An arginine on one of the target's helices lies among a leucine, an aspartate and a tyrosine from the starting antibody's heavy chain. The target is a carboxymuconolactone decarboxylase family protein from Hyphomicrobiales, possibly a single domain of it, and the binder is an Fv. All structures here are models, and every gain, loss or tie in binding comes from computation, not measurement.

Target: MAIDLDRIPSTYLQDYHPEVGDSFKAMRQAIATGPLDYETCEYIVIASFAQAGFEEPLKIHVTRMLNRGTPIANVKHAVEVTLGATTPLFAVVRALRWIDEAVAENAKA

Starting design: VH: EVKLEESGGGLVQPGGSMKLSCAASGFKFELYLLDWVRQSPEKGLEWVAEIDDDYYFYATNYAESVKGRFTISRDDSRSVVYLQMNNLKPEDTGIYYCTGRALYYWGQGTTLTVSS VL: DIVLTQSPASLAVSLGQRATISCRASESVSSNGYNRLNWFQQKAGQPPKFLIYAASELASGVPARFSGSGSGTDFSLIIHPVEEDDTAVYFCQQNKSTHWTFGGGTKLEIK

Here is the predicted structure of the unmutated complex.
């Protein structure tokens, strides 16, 4: 069974074009050898999705953090930290609302 | 609702092998960290093994007491996590719990007894 | 591995009173802005149940009479007021290191 609209993008790519998917995963593995821990990396990624306005990947990554016990307040703070630098108020607030939605969706699961 | 159901426990002689299975439902299994935890009267609760999701390369980690003897694996398409246990010792006797979401979800446990 | 030492090993408390259970870690379990110390309740014949994460955050559906406190190496689980349903063994657990460990447990009885 394959559910294209429900598939995580990297899994879709892996199924659709395995050679490209394998290369993407290899690149991600190389990045993961760096000195920052998992939570720090996820905070950076979530803040970047917030700035870019990428709702679905933001919610997926927030859900991963919640599933590993990261407090919601810490996830929200990672987004807030960018306010006044490069992320405007509306984008920060929009992302905070998306985080609340992901929390509610995760609690229902 | 979230459900985790372990199976495969039983009686085995020292040096033997056993494979535990855990069927999961009610959550998006592919986003979850999955762990096995065991419990015995002598050692209490003891974390055994962990496997991460595909985003984290199915990375595994093991308690030192089982490293090299136990192998955790998962099948995301079937929502099942496994624990292959080789070269079993009496010290491995206990109730084995399948867990998800960093110990937030627990199964009912399956009992492994390693005895002559 | 990080060793978690719980005290007392057992505790008898009257209905409506306060129970306090301690957990001491052999090294700090704080990192990235929170304490990686969790509490579990285990009733006879059941698997453990998640009570508190990040030292003080209640898990979903856990009554407000449970609370957690502490930081670094010293933590407490507080139950107030104690009810009949609270008879169980309580465990602390750390997820600071990649090798998770549990405390030895504290048995709570209602006298």
């Amino acid at each position: 069974m394959a559910i294209d609209l429900d598939r995580i993008p990297s899994t879709y790519l892996q199924d659709y074009h395995p050679e490209v998917g394998d290369s993407f995963k290899a690149m991600r593995q190389a990045i993961a050898t760096g000195p920052l821990d998992y939570e720090t990396c996820e905070y950076i990624v979530i803040a970047s999705f917030a700035q870019a306005g990428f709702e679905e990947p933001l919610k997926i990554h927030v859900t991963r953090m919640l599933n590993r016990g990261t407090p919601i307040a810490n996830v929200k703070h990672a987004v807030e930290v960018t306010l006044g630098a490069t992320t405007p108020l509306f984008a920060v607030v929009r992302a905070l609302r998306w985080i609340d939605e992901a929390v509610a969706e995760n609690a229902k699961a | 609702e979230v459900k985790l159901e372990e199976s495969g426990g039983g009686l085995v002689q020292p040096g033997g092998s056993m494979k535990l299975s855990c069927a999961a439902s009610g959550f998006k299994f592919e986003l979850y960290l999955l762990d096995w935890v065991r419990q015995s009267p002598e050692k209490g609760l003891e974390w055994v093994a962990e496997i991460d999701d595909d985003y984290y390369f199915y990375a595994t980690n093991y308690a030192e007491s089982v490293k090299g003897r136990f192998t955790i694996s998962r099948d995301d398409s079937r929502s099942v996590v496994y624990l292959q246990m080789n070269n079993l010792k009496p010290e491995d006797t206990g109730i084995y719990y399948c867990t998800g979401r960093a110990l937030y979800y627990w199964g009912q446990g399956t009992t492994l007894t390693v005895s002559s | 591995d990080i060793v978690l030492t719980q005290s007392p090993a057992s505790l008898a408390v009257s209905l409506g009173q306060r129970a306090t259970i301690s957990c001491r870690a052999s090294e700090s379990v704080s990192s990235n802005g929170y304490n990686r110390l969790n509490w579990f309740q285990q009733k006879a014949g059941q698997p453990p149940k998640f009570l508190i994460y990040a030292a003080s955050e209640l898990a979903s559906g856990v009554p407000a009479r449970f609370s957690g406190s502490g930081s670094g190496t010293d933590f407490s689980l507080i139950i107030h007021p104690v009810e009949e349903d609270d008879t169980a063994v309580y465990f602390c657990q750390q997820n600071k290191s990649t090798h998770w460990t549990f405390g030895g447990g504290t048995k709570l009885e209602i006298k």

H: and L: mark the binder's heavy and light chains, each numbered sequentially, and unprefixed residues are the target's. Each step is compared with the working design, which changes only when a variant improves on it.

The first step, S to K at position L:31 and N to G at position L:95, gives a comparable predicted binder. The CDR-L1 lysine only grazes D37, forming no salt bridge, and CDR-L3 gives up a marginal touch on R68.

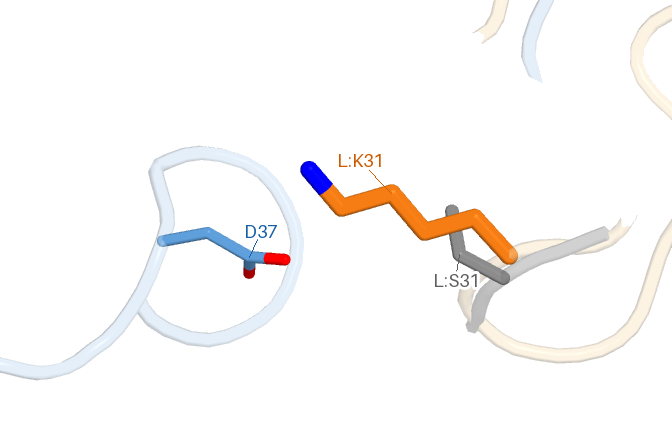
S to K at L:31 near D37, with the old side chain gray, the new one orange and target residues blue. Throughout, dashed lines are the polar contacts of just the one model drawn; the text follows the consensus of the predictions, so the two can differ.

Combining E to G at position H:30, D to E at position H:54 and N to Y at position L:32 makes a poorer predicted binder. H:30 leaves I8, and H:54 trades its K25 salt bridge for hydrogen bonds to S10 and T11. The tyrosine reaches T40, Y43 and N74 but drops the asparagine's hydrogen bond to E39. A wider footprint does not ensure a gain.

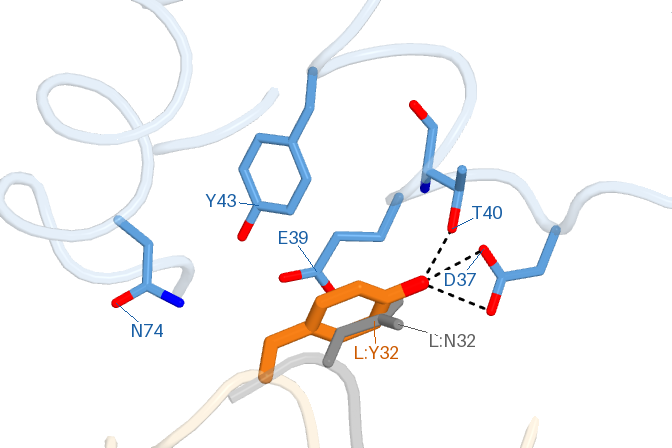
N to Y at L:32, with D37, E39, T40, Y43 and N74.

With Y to R at position H:55 and G to L at position L:33, the Fv is a far poorer predicted binder. It has no reliable placement, so only the old contacts offer clues. H:Y55, in CDR-H2, lies against R28, H61 and R64, where another positive charge may be repelled. L:G33 only skims N74.

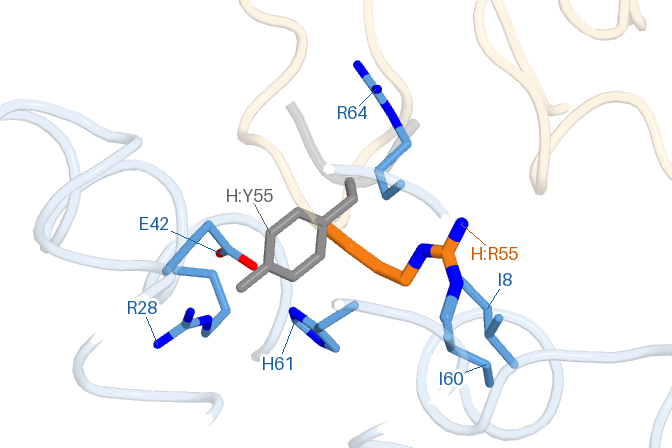
Y to R at H:55, with R28, E42, H61 and R64.

The next step, D to Q at position H:53, Y to W at position H:55 and N to S at position L:32, yields a poorer predicted binder. Tryptophan keeps the tyrosine's packing and adds F24. However, neutral glutamine loses the R64 salt bridge and serine loses the hydrogen bonds to D37 and E39, either of which could outweigh that.

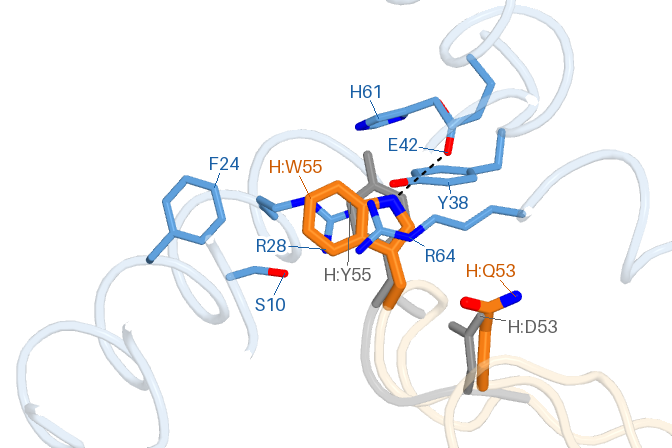
Y to W at H:55 and D to Q at H:53, with F24, R28, E42, H61 and R64.

D to P at position H:53, A to L at position L:54 and N to H at position L:95 produce a far poorer predicted binder. The complex cannot be modelled with confidence. Proline removes the charge facing R64 and may distort CDR-H2, though the larger light-chain residues near P71 and R68 could also interfere.

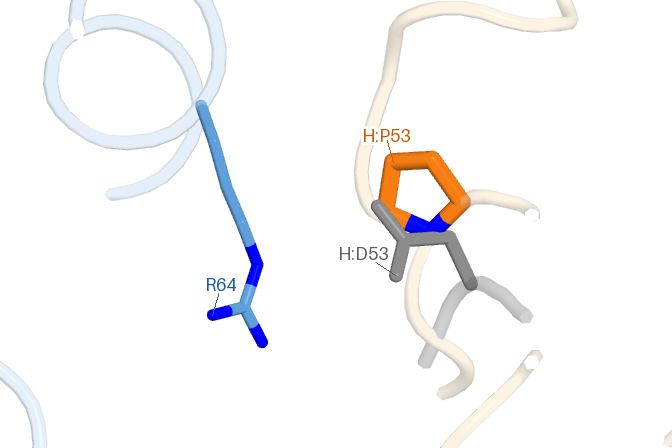
D to P at H:53, with R64.

Pairing Y to T at position H:32 with N to W at position L:32 gives a poorer predicted binder. Threonine keeps CDR-H1 against N67 and adds a hydrogen bond. Tryptophan finds no stable partner, and neighbouring L:Y34 lets go of E39, suggesting that the bulky ring unsettles CDR-L1.

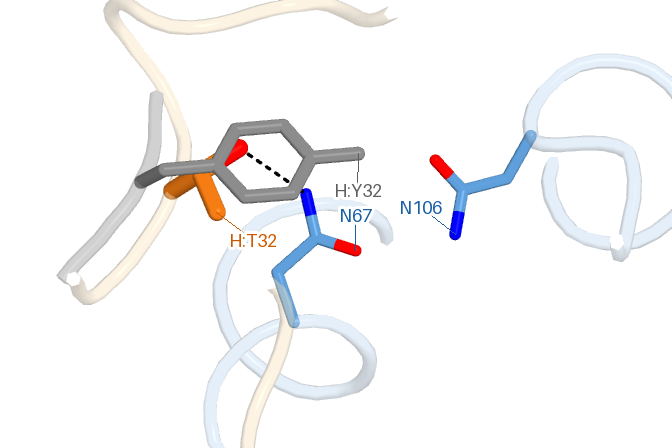
Y to T at H:32, with N67 and N106.

After D to T at position H:53, Y to N at position H:55 and Y to M at position L:53, the design is a far poorer predicted binder. No dependable binding geometry emerges. The step removes the acid paired with R64, the ring against R28 and H61, and a framework ring on P71, so the cause cannot be narrowed down.

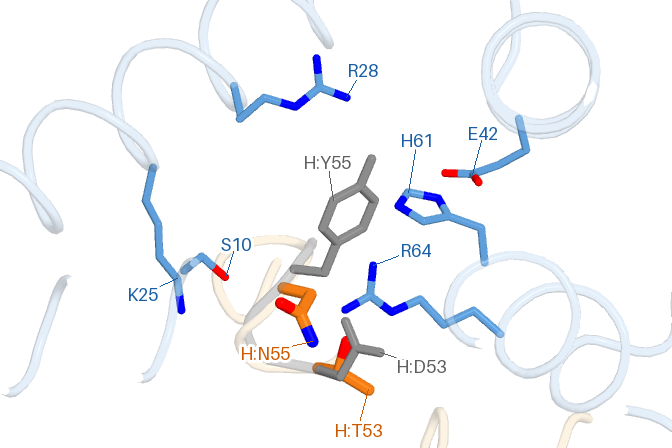
Y to N at H:55 and D to T at H:53, with R28, H61 and R64.

D to I at position H:52 with A to G at position H:102 is a poorer predicted binder. Isoleucine cannot keep the salt bridge to R68, while the glycine in CDR-H3 loses both packing on R68 and a backbone hydrogen bond to N67. Both replacements loosen the hold on the same arginine.

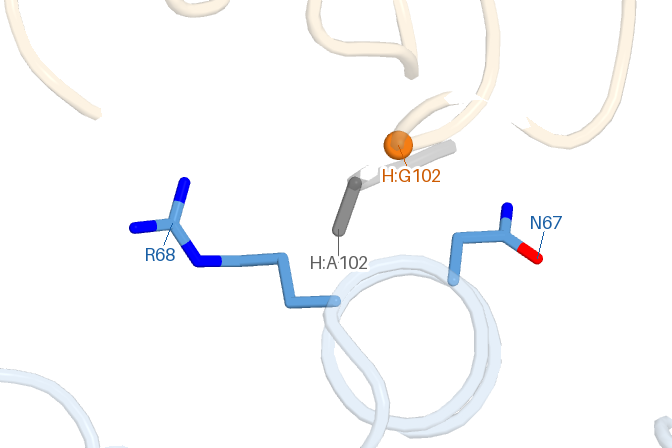
A to G at H:102, with N67 and R68.

Y to E at position H:32 and D to A at position H:54 leave an about equally good predicted binder. Glutamate hydrogen-bonds to N67 where tyrosine packed. The K25 salt bridge disappears as H:E30 gains one with R7, so the K25 pairing seems dispensable, or at least replaceable.

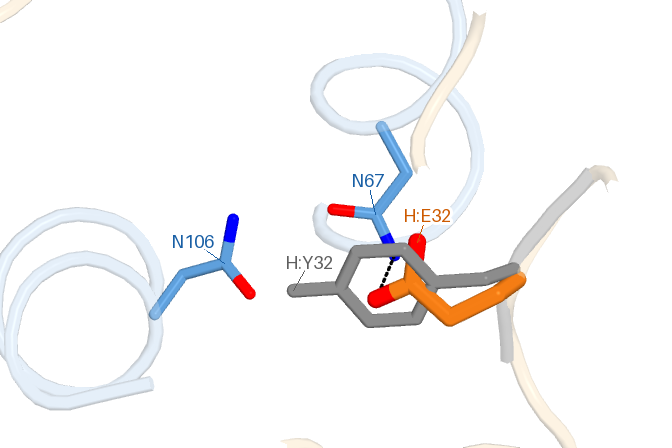
Y to E at H:32, with N67 and N106.

A poorer predicted binder results from D to L at position H:53 and Y to Q at position H:105. Leucine packs on R64 without pairing with its charge, and H:105 loses a faint contact with A109. The Fv shifts, and H:Y55 slips off H61. Hydrophobic contact appears to be a weak substitute for the acid.

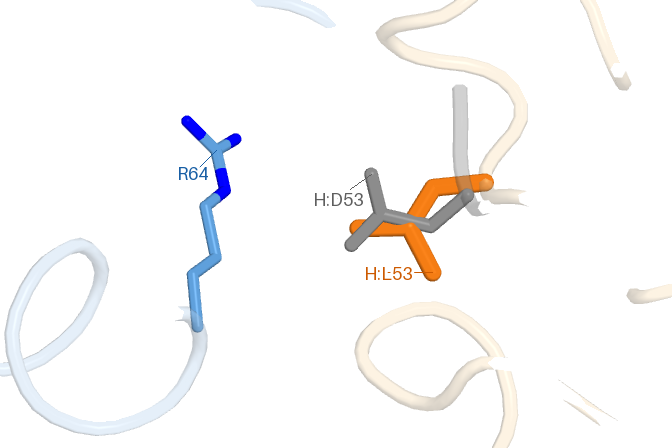
D to L at H:53, with R64.

In CDR-H1, L to Q at position H:31 and L to F at position H:33 make a poorer predicted binder. Phenylalanine adds packing on N67 and R68, but polar glutamine only brushes I8 and R64, where leucine packed. That lost nonpolar contact is a plausible cost.

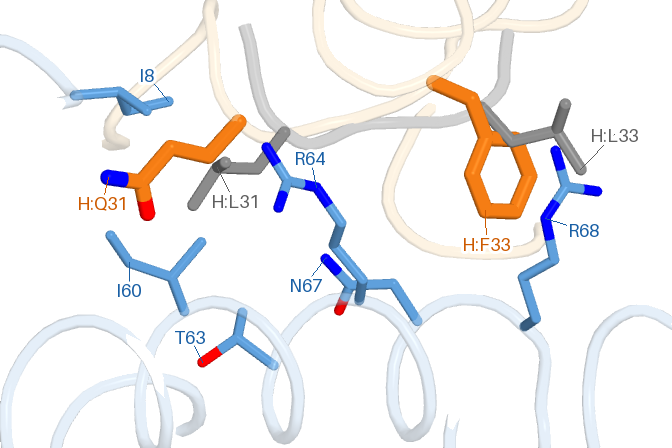
L to Q at H:31 and L to F at H:33, with I8, R64, N67 and R68.

The step with Y to D at position H:55, A to E at position H:102 and N to D at position L:32 gives a far poorer predicted binder. Its position on the target is unresolved. Aspartate lacks the ring that covered R28 and H61, H:102 grows beside N67 and R68, and L:32 brings negative charge toward D37 and E39. Any of these could be disruptive.

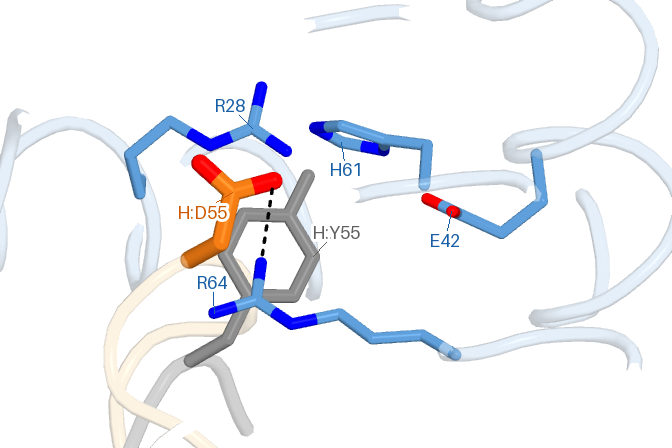
Y to D at H:55, with R28, E42, H61 and R64.

D to E at position H:52 and D to E at position H:53 make a better predicted binder. H:E52 keeps the R68 salt bridge, while H:E53 packs on R64 and now pairs with both R64 and R68. Extra reach with the same charge probably suits these arginines, even though H:A102 loses its hold on N67 and R68. Both replacements enter the working design.

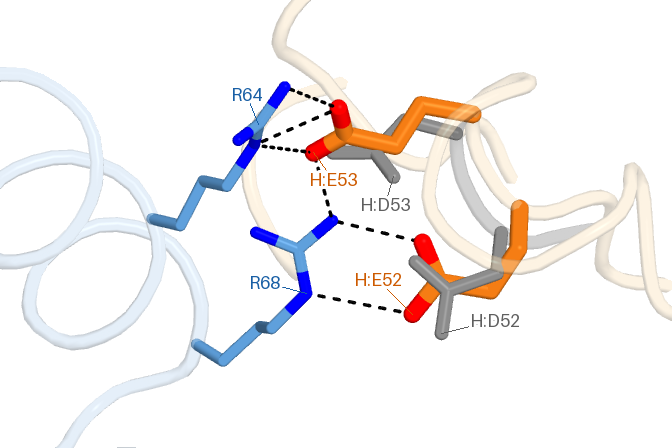
D to E at H:52 and H:53, with R64 and R68.

E to S at position H:30, S to Y at position L:30 and N to G at position L:95 give a similar predicted binder. H:30 swaps a slight touch on I8 for one on L5, the tyrosine finds no lasting contact, and L:95 again leaves R68. These side chains seem peripheral here.

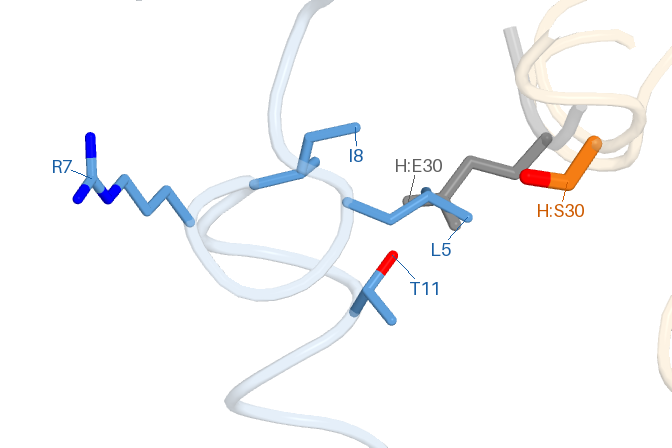
E to S at H:30, with L5, R7, I8 and T11.

With Y to N at position H:32 and N to G at position L:32, the Fv is a better predicted binder. Asparagine still packs on N67, and the adjacent H:L31 gains backbone hydrogen bonds to N67 and R68. Glycine exchanges the bonds to D37 and E39 for a backbone bond to N74. Smaller residues may let both loops settle more closely, though neither replacement is tested alone. Both are carried forward.

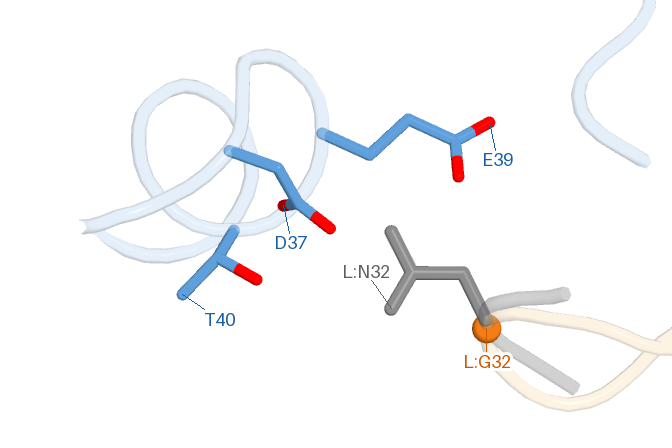
N to G at L:32, with D37, E39 and T40.

Y to H at position H:56 with Y to F at position L:34 is a far poorer predicted binder. Histidine loses the hydrogen bond to E42 and the packing on R64, and H:E53 parts from R68. Phenylalanine gives up the hydrogen bond to E39 but extends its packing to G69 and T70.

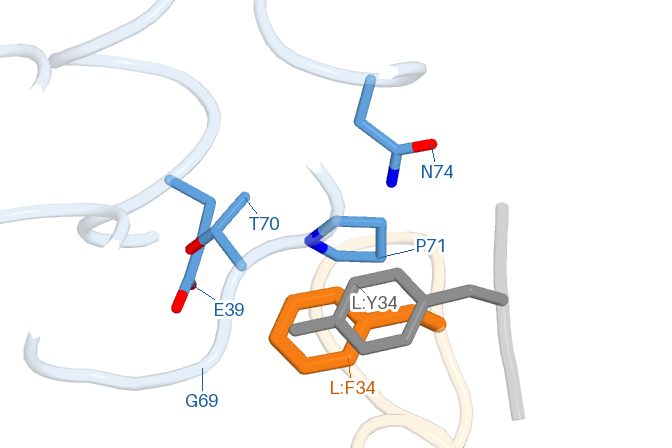
Y to F at L:34, with E39, G69, T70 and P71.

L to I at position H:33 and R to K at position L:36 amount to an equivalent predicted binder. Isoleucine sits more loosely on R68, while lysine preserves the E39 salt bridge, suggesting that either positive side chain can serve.

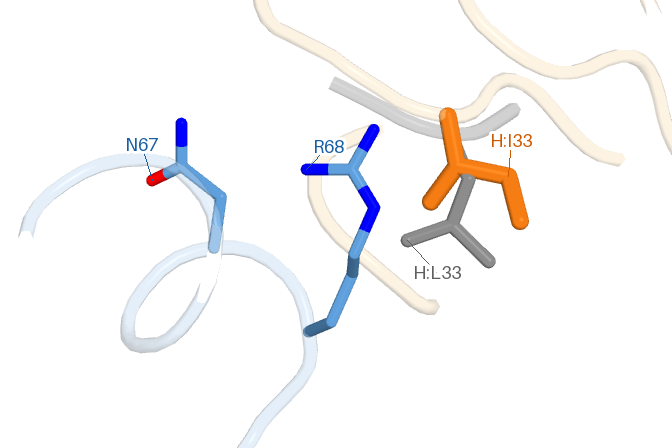
L to I at H:33, with N67 and R68.

E to I at position H:30, Y to F at position L:34 and R to K at position L:36 yield a better predicted binder, and all are kept. Isoleucine packs on L5 where glutamate had no steady contact. Phenylalanine spreads over G69, T70 and P71, and lysine holds E39. Because L:F34 is accommodated here, the earlier large drop more likely came from H:H56. The E42 hydrogen bond is lost here too, so its loss alone probably does not explain that drop.

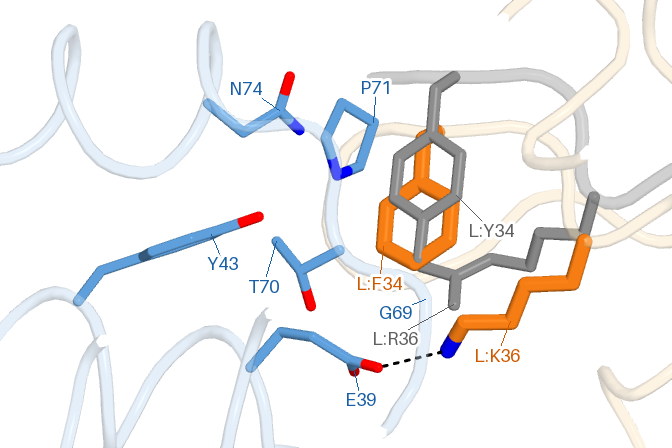
Y to F at L:34 and R to K at L:36, with E39, G69, T70 and P71.

This version is the best overall, a far better predicted binder than the start, with a confidently modelled interface.

Final design: VH: EVKLEESGGGLVQPGGSMKLSCAASGFKFILNLLDWVRQSPEKGLEWVAEIEEDYYFYATNYAESVKGRFTISRDDSRSVVYLQMNNLKPEDTGIYYCTGRALYYWGQGTTLTVSS VL: DIVLTQSPASLAVSLGQRATISCRASESVSSGGFNKLNWFQQKAGQPPKFLIYAASELASGVPARFSGSGSGTDFSLIIHPVEEDDTAVYFCQQNKSTHWTFGGGTKLEIK

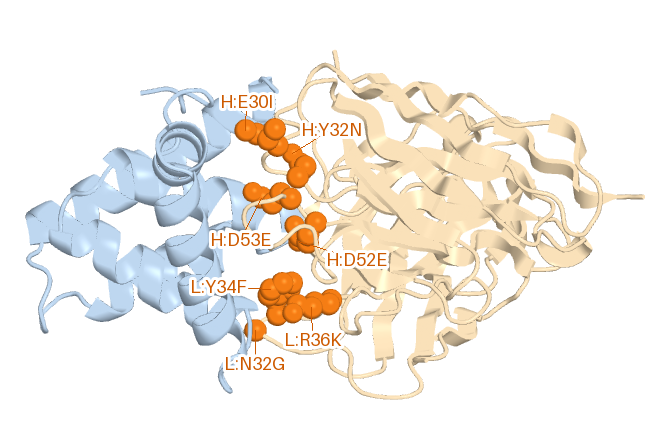
The final complex, target pale blue and binder pale orange, with side chains that differ from the start as orange spheres.

For this target, the predictions favor glutamates at H:52 and H:53 facing R64 and R68, tyrosine at H:55 against R28, H61 and R64, and tyrosine at H:56 against Y38 and both central arginines. They favor nonpolar side chains at H:30 and H:31 near L5, asparagine at H:32 on N67, and glycine at L:32. An aromatic ring at L:34 covers the G69 to P71 loop, and a positive charge at L:36 answers E39.

They disfavor uncharged residues at H:52 or H:53, non-aromatic residues at H:55, histidine at H:56, and bulky or acidic residues at L:32. Since every step combines replacements, these preferences for individual positions remain inferences.